Target, allergen Asp f 15: MLSSLLTILTLSSSTLSMPLASPQAAASQTISVSYDERYDQGTSSLTTVSCSDGTNGLITQGYSNFESLPNFPLIGGAPTVEDWNSPNCGKCYQLHYQNGKVNKTINVLAVDSAVGSFNLGLQALNQLTGGNAQQLGRVDATYTEVEASECGI

Starting nanobody (both chains are numbered sequentially): QVQLQESGGGLVQAGGSLRLSCAASEHIFSNYNMGWFRQAPGKEREFVAAISKSGSYTYYADSVKGRFTISRDNAKRTQYLQMSSLKPEDTAVYYCAAFRDGRFSIETSGYDYWGQGTQVTVSS

A model of the two together, with the target as the first chain:
């Protein structure tokens, strides 16, 4: 419960505040999203990405290649994975893209680092953009972290 | 051409401490994660510790966990291995090494660059 200030908001009218209890009420962040077809290659080893070994790596958790990941092909580099063995390896991010009539949301598993952006496979960016990944090349989207189980981890 | 250079090895009594240093070229230091391996006479080179290129994330072999600390100083382009509570079984040549993301930190085949090694001898 709340502060006295909130109580003073005895807003009457049952206003409508959106339900703020959702754990996903954390602020979304705007980010650039690009693609790299290497993430579409299911036989590629996790030894080729930042989230390889170490305490937080995905090989350490029992995965071997991209297609062994439950969320493949919705995987890629995330801006929150700063380098090897980041505690943000294996986190699940919900991306939302809207531009005109395209309004899509996907969940992506972080397997690699990406400086200042997300870098997904072509399949993933096509799902986010309604099939327009190659034409667009790079888009702006918003993202937020969601439970790892939303990416099958 | 030498791109990684260890220093700080020597003779120390059991229970003592020693700090190893590894100076690296700017290219290696800026683009690579760093690690330490050691090799005792008659044994294979074994993993000791690794640190990510940002310096934020580390990983240790069980045999040194709690006794050794890896760190890095970006301004000096140097990584360090602080060794404490040293035991005779820590006696070895210690090697500084560098690996890129996407390689195994615990295996020698994951490392692209190696130093020449520095001897650490722990007397009982």

All structures and binding effects described here are computed, and none comes from experiment.

## Trial 1: Asn33Leu and Ser105Lys

The binder receives Asn33Leu in CDR1 and Ser105Lys in CDR3. The starting design, the first baseline, has no reliable pose from which to read contacts. The pair is predicted to lose affinity and is dropped. Its pose is also uncertain, leaving the loss unexplained.

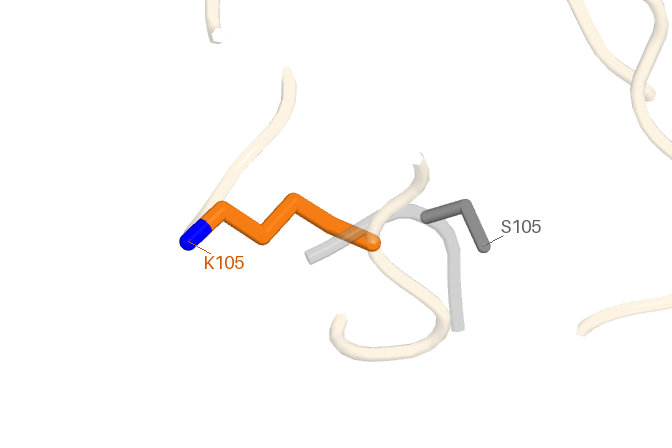
Ser105Lys, with the old binder overlaid on the new pose and no target residue within drawing range (close-ups show old side chains gray, new ones orange and target residues blue). Throughout, dashed lines are the polar contacts of just the one model drawn; the discussion ignores those that don't recur across predictions.

## Trial 2: Lys53Arg and Phe104Pro

Lys53Arg in CDR2 and Phe104Pro in CDR3 replace residues with no assignable contacts. In this variant, the predicted interaction with the target is weakened, and the baseline stands. No dependable pose emerges, and neither edit can be singled out.

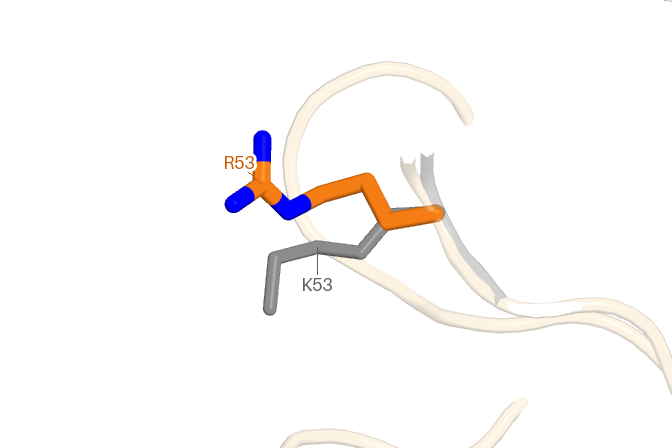
Lys53Arg, with the old binder overlaid on the new pose and no target residue near enough to draw.

## Trial 3: Ile51Ser

Ile51Ser makes a CDR2 residue, whose contacts are undefined, smaller and polar. The computed consequence for complex formation is a loss, so Ile51 stays. The binder's placement remains too uncertain to suggest why.

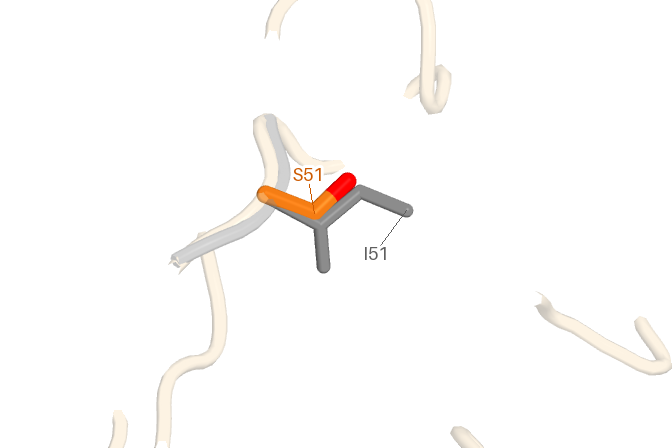
Ile51Ser, with the old binder overlaid on the new pose and no target residue in range.

## Trial 4: Phe104Gln

Phe104Gln exchanges a CDR3 aromatic ring, still without assignable partners, for a flexible amide. In this binder, the edit greatly boosts predicted binding and joins the baseline. A defined pose appears, with Gln104 against target Thr47, Asp53 and Ile59. An amide may suit this partly polar, acidic patch better than a phenyl ring.

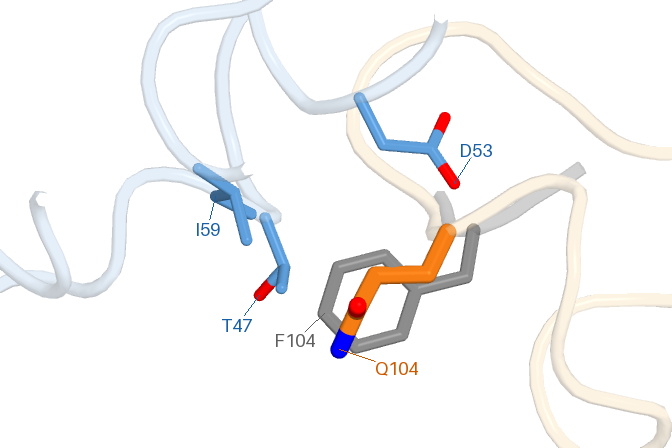
Phe104Gln with target Thr47, Asp53 and Ile59.

## Trial 5: Gly102Gln

Gly102Gln adds a side chain in CDR3, where glycine forms a backbone-to-backbone hydrogen bond with target Val49. When introduced, it improves modelled binding and is kept. Gln102 rests against target Thr48 and Val49 and hydrogen-bonds to Asp112. These gains apparently outweigh the loss of glycine's bond, binder Asp101's contacts with target Ser50, and binder Arg103's backbone bond with target Thr47.

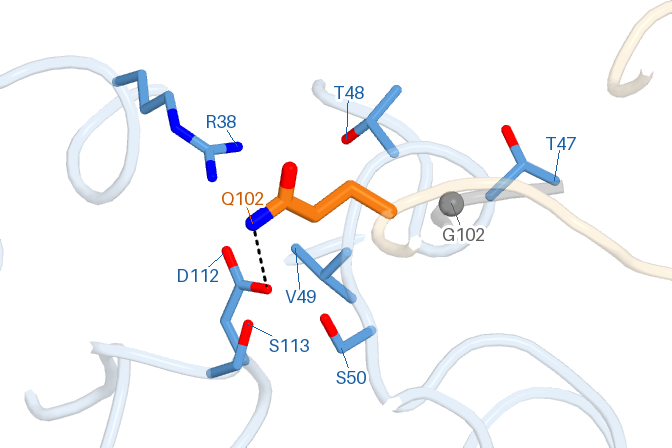
Gly102Gln with target Thr48, Val49, Ser50, Asp112 and Ser113.

## Trial 6: Lys53Arg and Ser56Lys

Lys53Arg and Ser56Lys both alter CDR2, where Lys53 lies against target Asp83 and Ser56 has no consistent partner. The prediction is an affinity gain, and both enter the baseline. Arg53 hydrogen-bonds to the backbone of target Glu82, while Lys56 forms a salt bridge with its side chain. Added positive charge plausibly complements this acidic patch, although neither edit is tested alone.

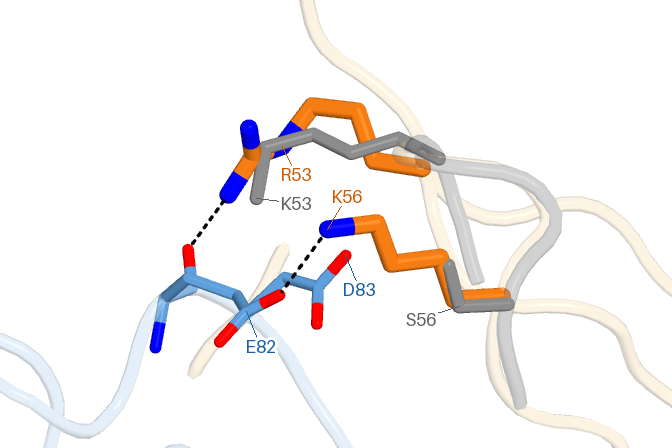
Lys53Arg and Ser56Lys with target Glu82 and Asp83.

## Trial 7: Arg53Asn and Gln102Leu

Arg53Asn shortens the residue bonded to target Glu82. Gln102Leu replaces one that touches target Thr48 and Val49 and now hydrogen-bonds to Ser50, Asp112 and Ser113. In this variant, the computed interaction is greatly weakened, and both edits are dropped. The pose becomes unreliable. Leucine cannot make glutamine's side-chain hydrogen bonds, a possible cause, but Asn53 may also contribute.

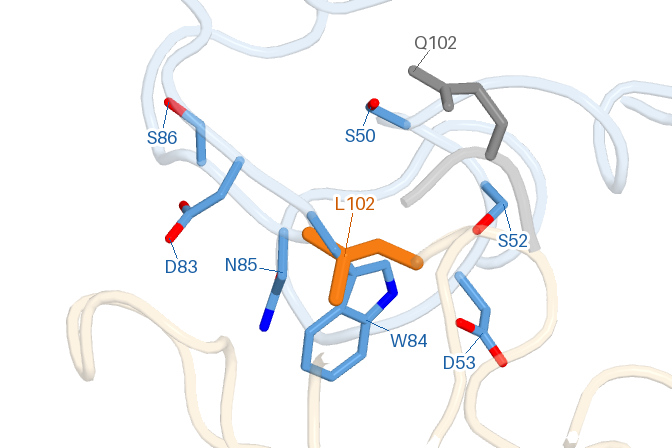
Gln102Leu, overlaid on the earlier pose, with target Ser50, Ser52, Asp53 and Trp84.

## Trial 8: Ser52Met and Arg53Tyr

Ser52Met and Arg53Tyr change adjacent CDR2 residues. Binder Ser52 hydrogen-bonds to target Asp83 and touches Trp84, while binder Arg53 bonds to the target's Glu82 backbone. The expected consequence for complex formation is a large loss, and the baseline stands. No reliable pose remains. Methionine may crowd the site that serine fits, though its effect cannot be separated from tyrosine's.

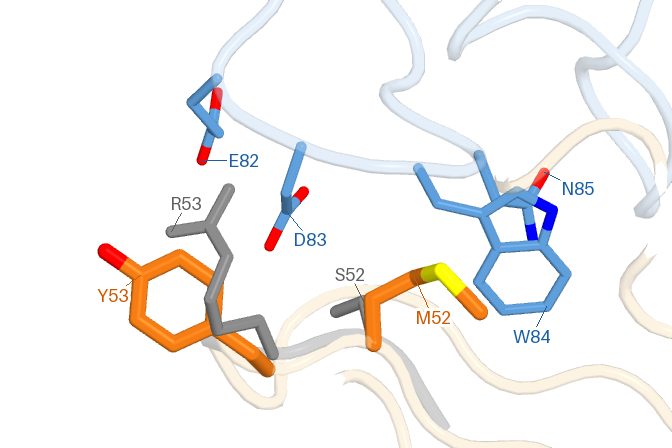
Ser52Met and Arg53Tyr, overlaid on the earlier pose, with target Glu82, Asp83, Trp84 and Asn85.

## Trial 9: Gln102Gly

Gln102Gly removes the side chain contacting target Thr48, Val49, Ser50, Asp112 and Ser113. In this binder, the reversion reduces predicted binding, so Gln102 stays. Glycine regains its backbone bond with target Val49, and binder Asp101 shifts from target Asp83 to Ser50. At target Glu82, binder Lys56 gains packing and Arg53 loses its bond. As in trial 5, glutamine's reach seems worth more than the contacts glycine allows.

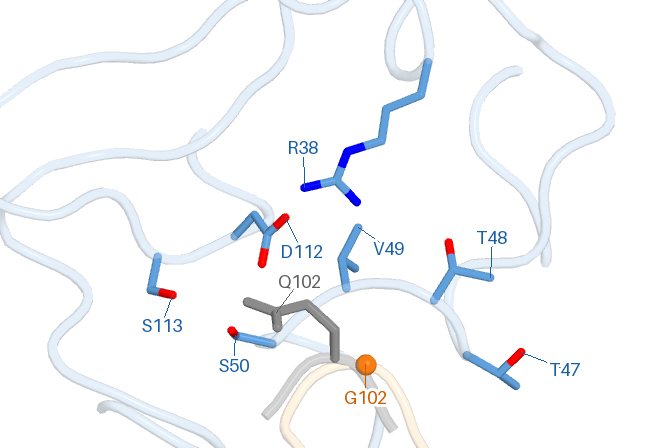
Gln102Gly with target Thr48, Val49, Ser50, Asp112 and Ser113.

## Trial 10: Ile51Val and Ser54Arg

In CDR2, Ile51Val trims a residue that grazes target Trp84, and Ser54Arg replaces one bonded to target Asp83 through backbone and side chain. Together they have essentially no effect on modelled binding and are not kept. Val51 still grazes Trp84. Arg54 forms a salt bridge with Asp83 and bonds to the target's Glu82 backbone, but binder Ser52 and Arg53 lose their bonds to those residues. The gains and losses may cancel.

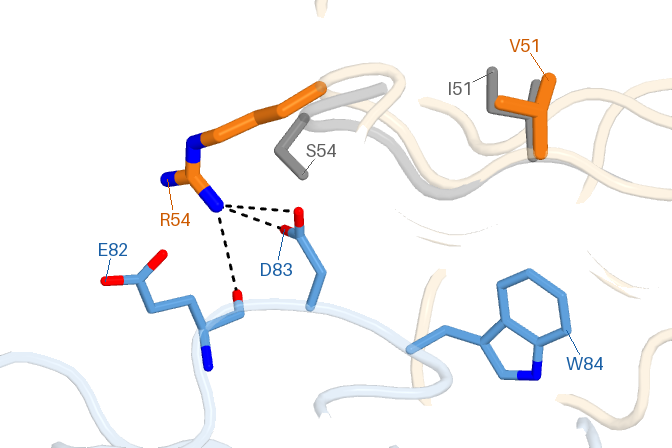
Ile51Val and Ser54Arg with target Glu82, Asp83 and Trp84.

## Trial 11: Tyr59Gly

Tyr59Gly removes a CDR2 ring lying against target Gly54, Thr55 and Trp84. The prediction is a large affinity loss, and Tyr59 stays. Gly59 only brushes Trp84, and new packing of binder Gln102 against target Asp112 does not compensate. The ring probably supplies important buried surface, and glycine may also loosen the backbone.

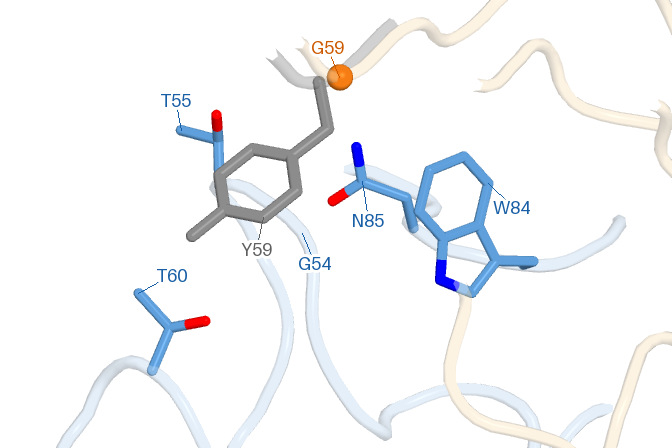
Tyr59Gly with target Gly54, Thr55 and Trp84.

## Trial 12: Gln102Gly and Gln104Phe

Gln102Gly and Gln104Phe restore the starting CDR3. Gln102 has the contacts given in trial 9, and Gln104 touches target Thr47 and Asp53. In this variant, the predicted interaction is greatly weakened, and the baseline stands.

Gly102 again bonds to target Val49, Phe104 touches target Thr47, Asp53 and Ile59, and binder Ile106 loses its backbone bond to Asp53. The loss exceeds that of Gln102Gly alone, implicating Phe104. Since the ring still makes contact, it may instead disturb hydrogen bonding around Asp53.

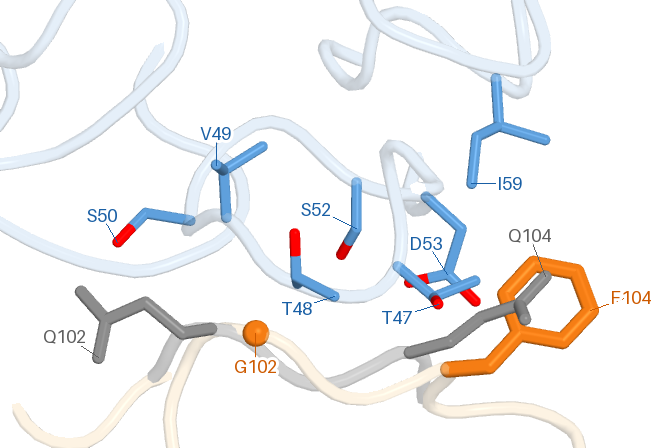
Gln102Gly and Gln104Phe with target Thr47, Val49, Asp53 and Ile59.

## Trial 13: Ser52Arg

Ser52Arg puts a long, charged side chain where the binder's serine meets target Asp83 and Trp84. The computed consequence for complex formation is a large loss, so serine stays. The variant has no dependable pose. Despite the nearby acid, the site probably lacks room for arginine, consistent with the methionine variant.

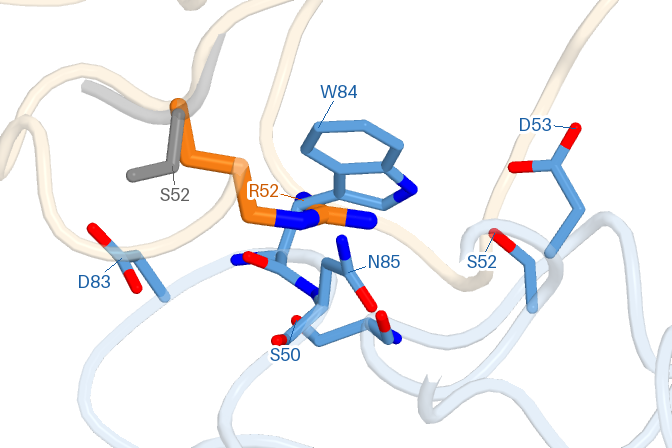
Ser52Arg, overlaid on the earlier pose, with target Asp83, Trp84 and Asn85.

## Trial 14: Tyr59Pro

Tyr59Pro replaces the ring that covers target Gly54, Thr55 and Trp84. In this binder, the edit sharply reduces predicted binding and is dropped. The pose becomes uncertain. Like glycine, proline lacks the broad aromatic surface this site appears to need, and it may also distort the backbone.

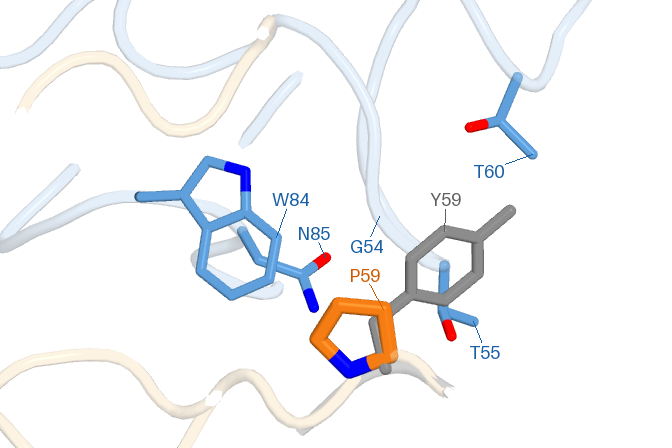
Tyr59Pro, overlaid on the earlier pose, with target Gly54, Thr55 and Trp84.

## Trial 15: Ile106Tyr

Ile106Tyr enlarges a CDR3 residue whose backbone hydrogen-bonds to target Asp53. When introduced, it severely impairs modelled binding and is not kept. Tyr106 retains the bond and adds packing against Asp53, but binder Gln104 loses contact with that residue, as does binder Ser52 with target Trp84. The bulkier ring may shift both loops.

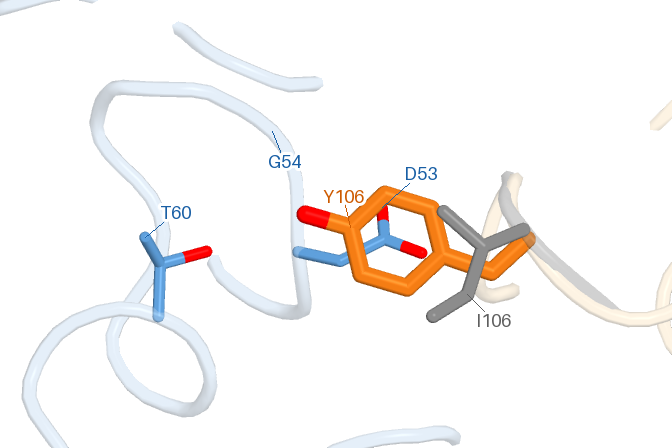
Ile106Tyr with target Asp53, Gly54 and Thr60.

## Final design and target preferences

The best design overall carries Lys53Arg, Ser56Lys, Gly102Gln and Phe104Gln. It has a confidently modelled interface and is predicted to bind far better than the start.

Final sequence: QVQLQESGGGLVQAGGSLRLSCAASEHIFSNYNMGWFRQAPGKEREFVAAISRSGKYTYYADSVKGRFTISRDNAKRTQYLQMSSLKPEDTAVYYCAAFRDQRQSIETSGYDYWGQGTQVTVSS

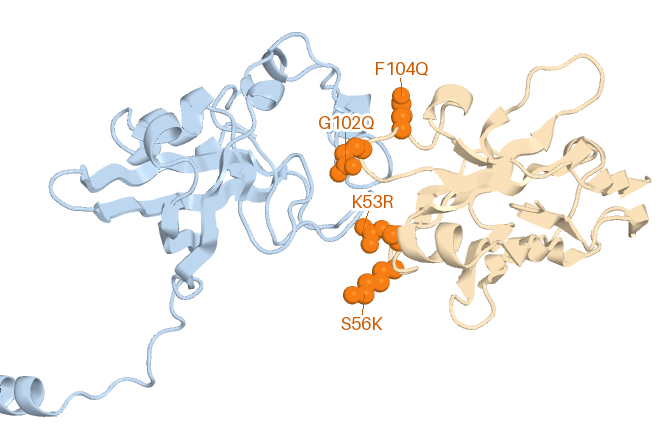
The final complex, with the target pale blue, the binder pale orange and side chains that differ from the start as orange spheres.

The predictions favor a binder that surrounds target Trp84, here with Asn33, Ala50, Ser52, Tyr59, Phe99 and Ser105. Among the residues tried, they prefer a small, polar serine at binder position 52 and an aromatic tyrosine at 59. Target Glu82 suits the basic binder pair Arg53 and Lys56, while serine or arginine at binder position 54 can engage target Asp83. Binder Tyr57 and Thr58 also contact this loop but are untested.

In CDR3, the predictions favor glutamine at 102, reaching target Ser50, Asp112 and Ser113, and at 104, beside target Thr47 and Asp53, with binder residues 105 and 106 hydrogen-bonded to that aspartate. In the binder, they disfavor long side chains at 52, glycine or proline at 59, glycine at 102, phenylalanine at 104 and tyrosine at 106.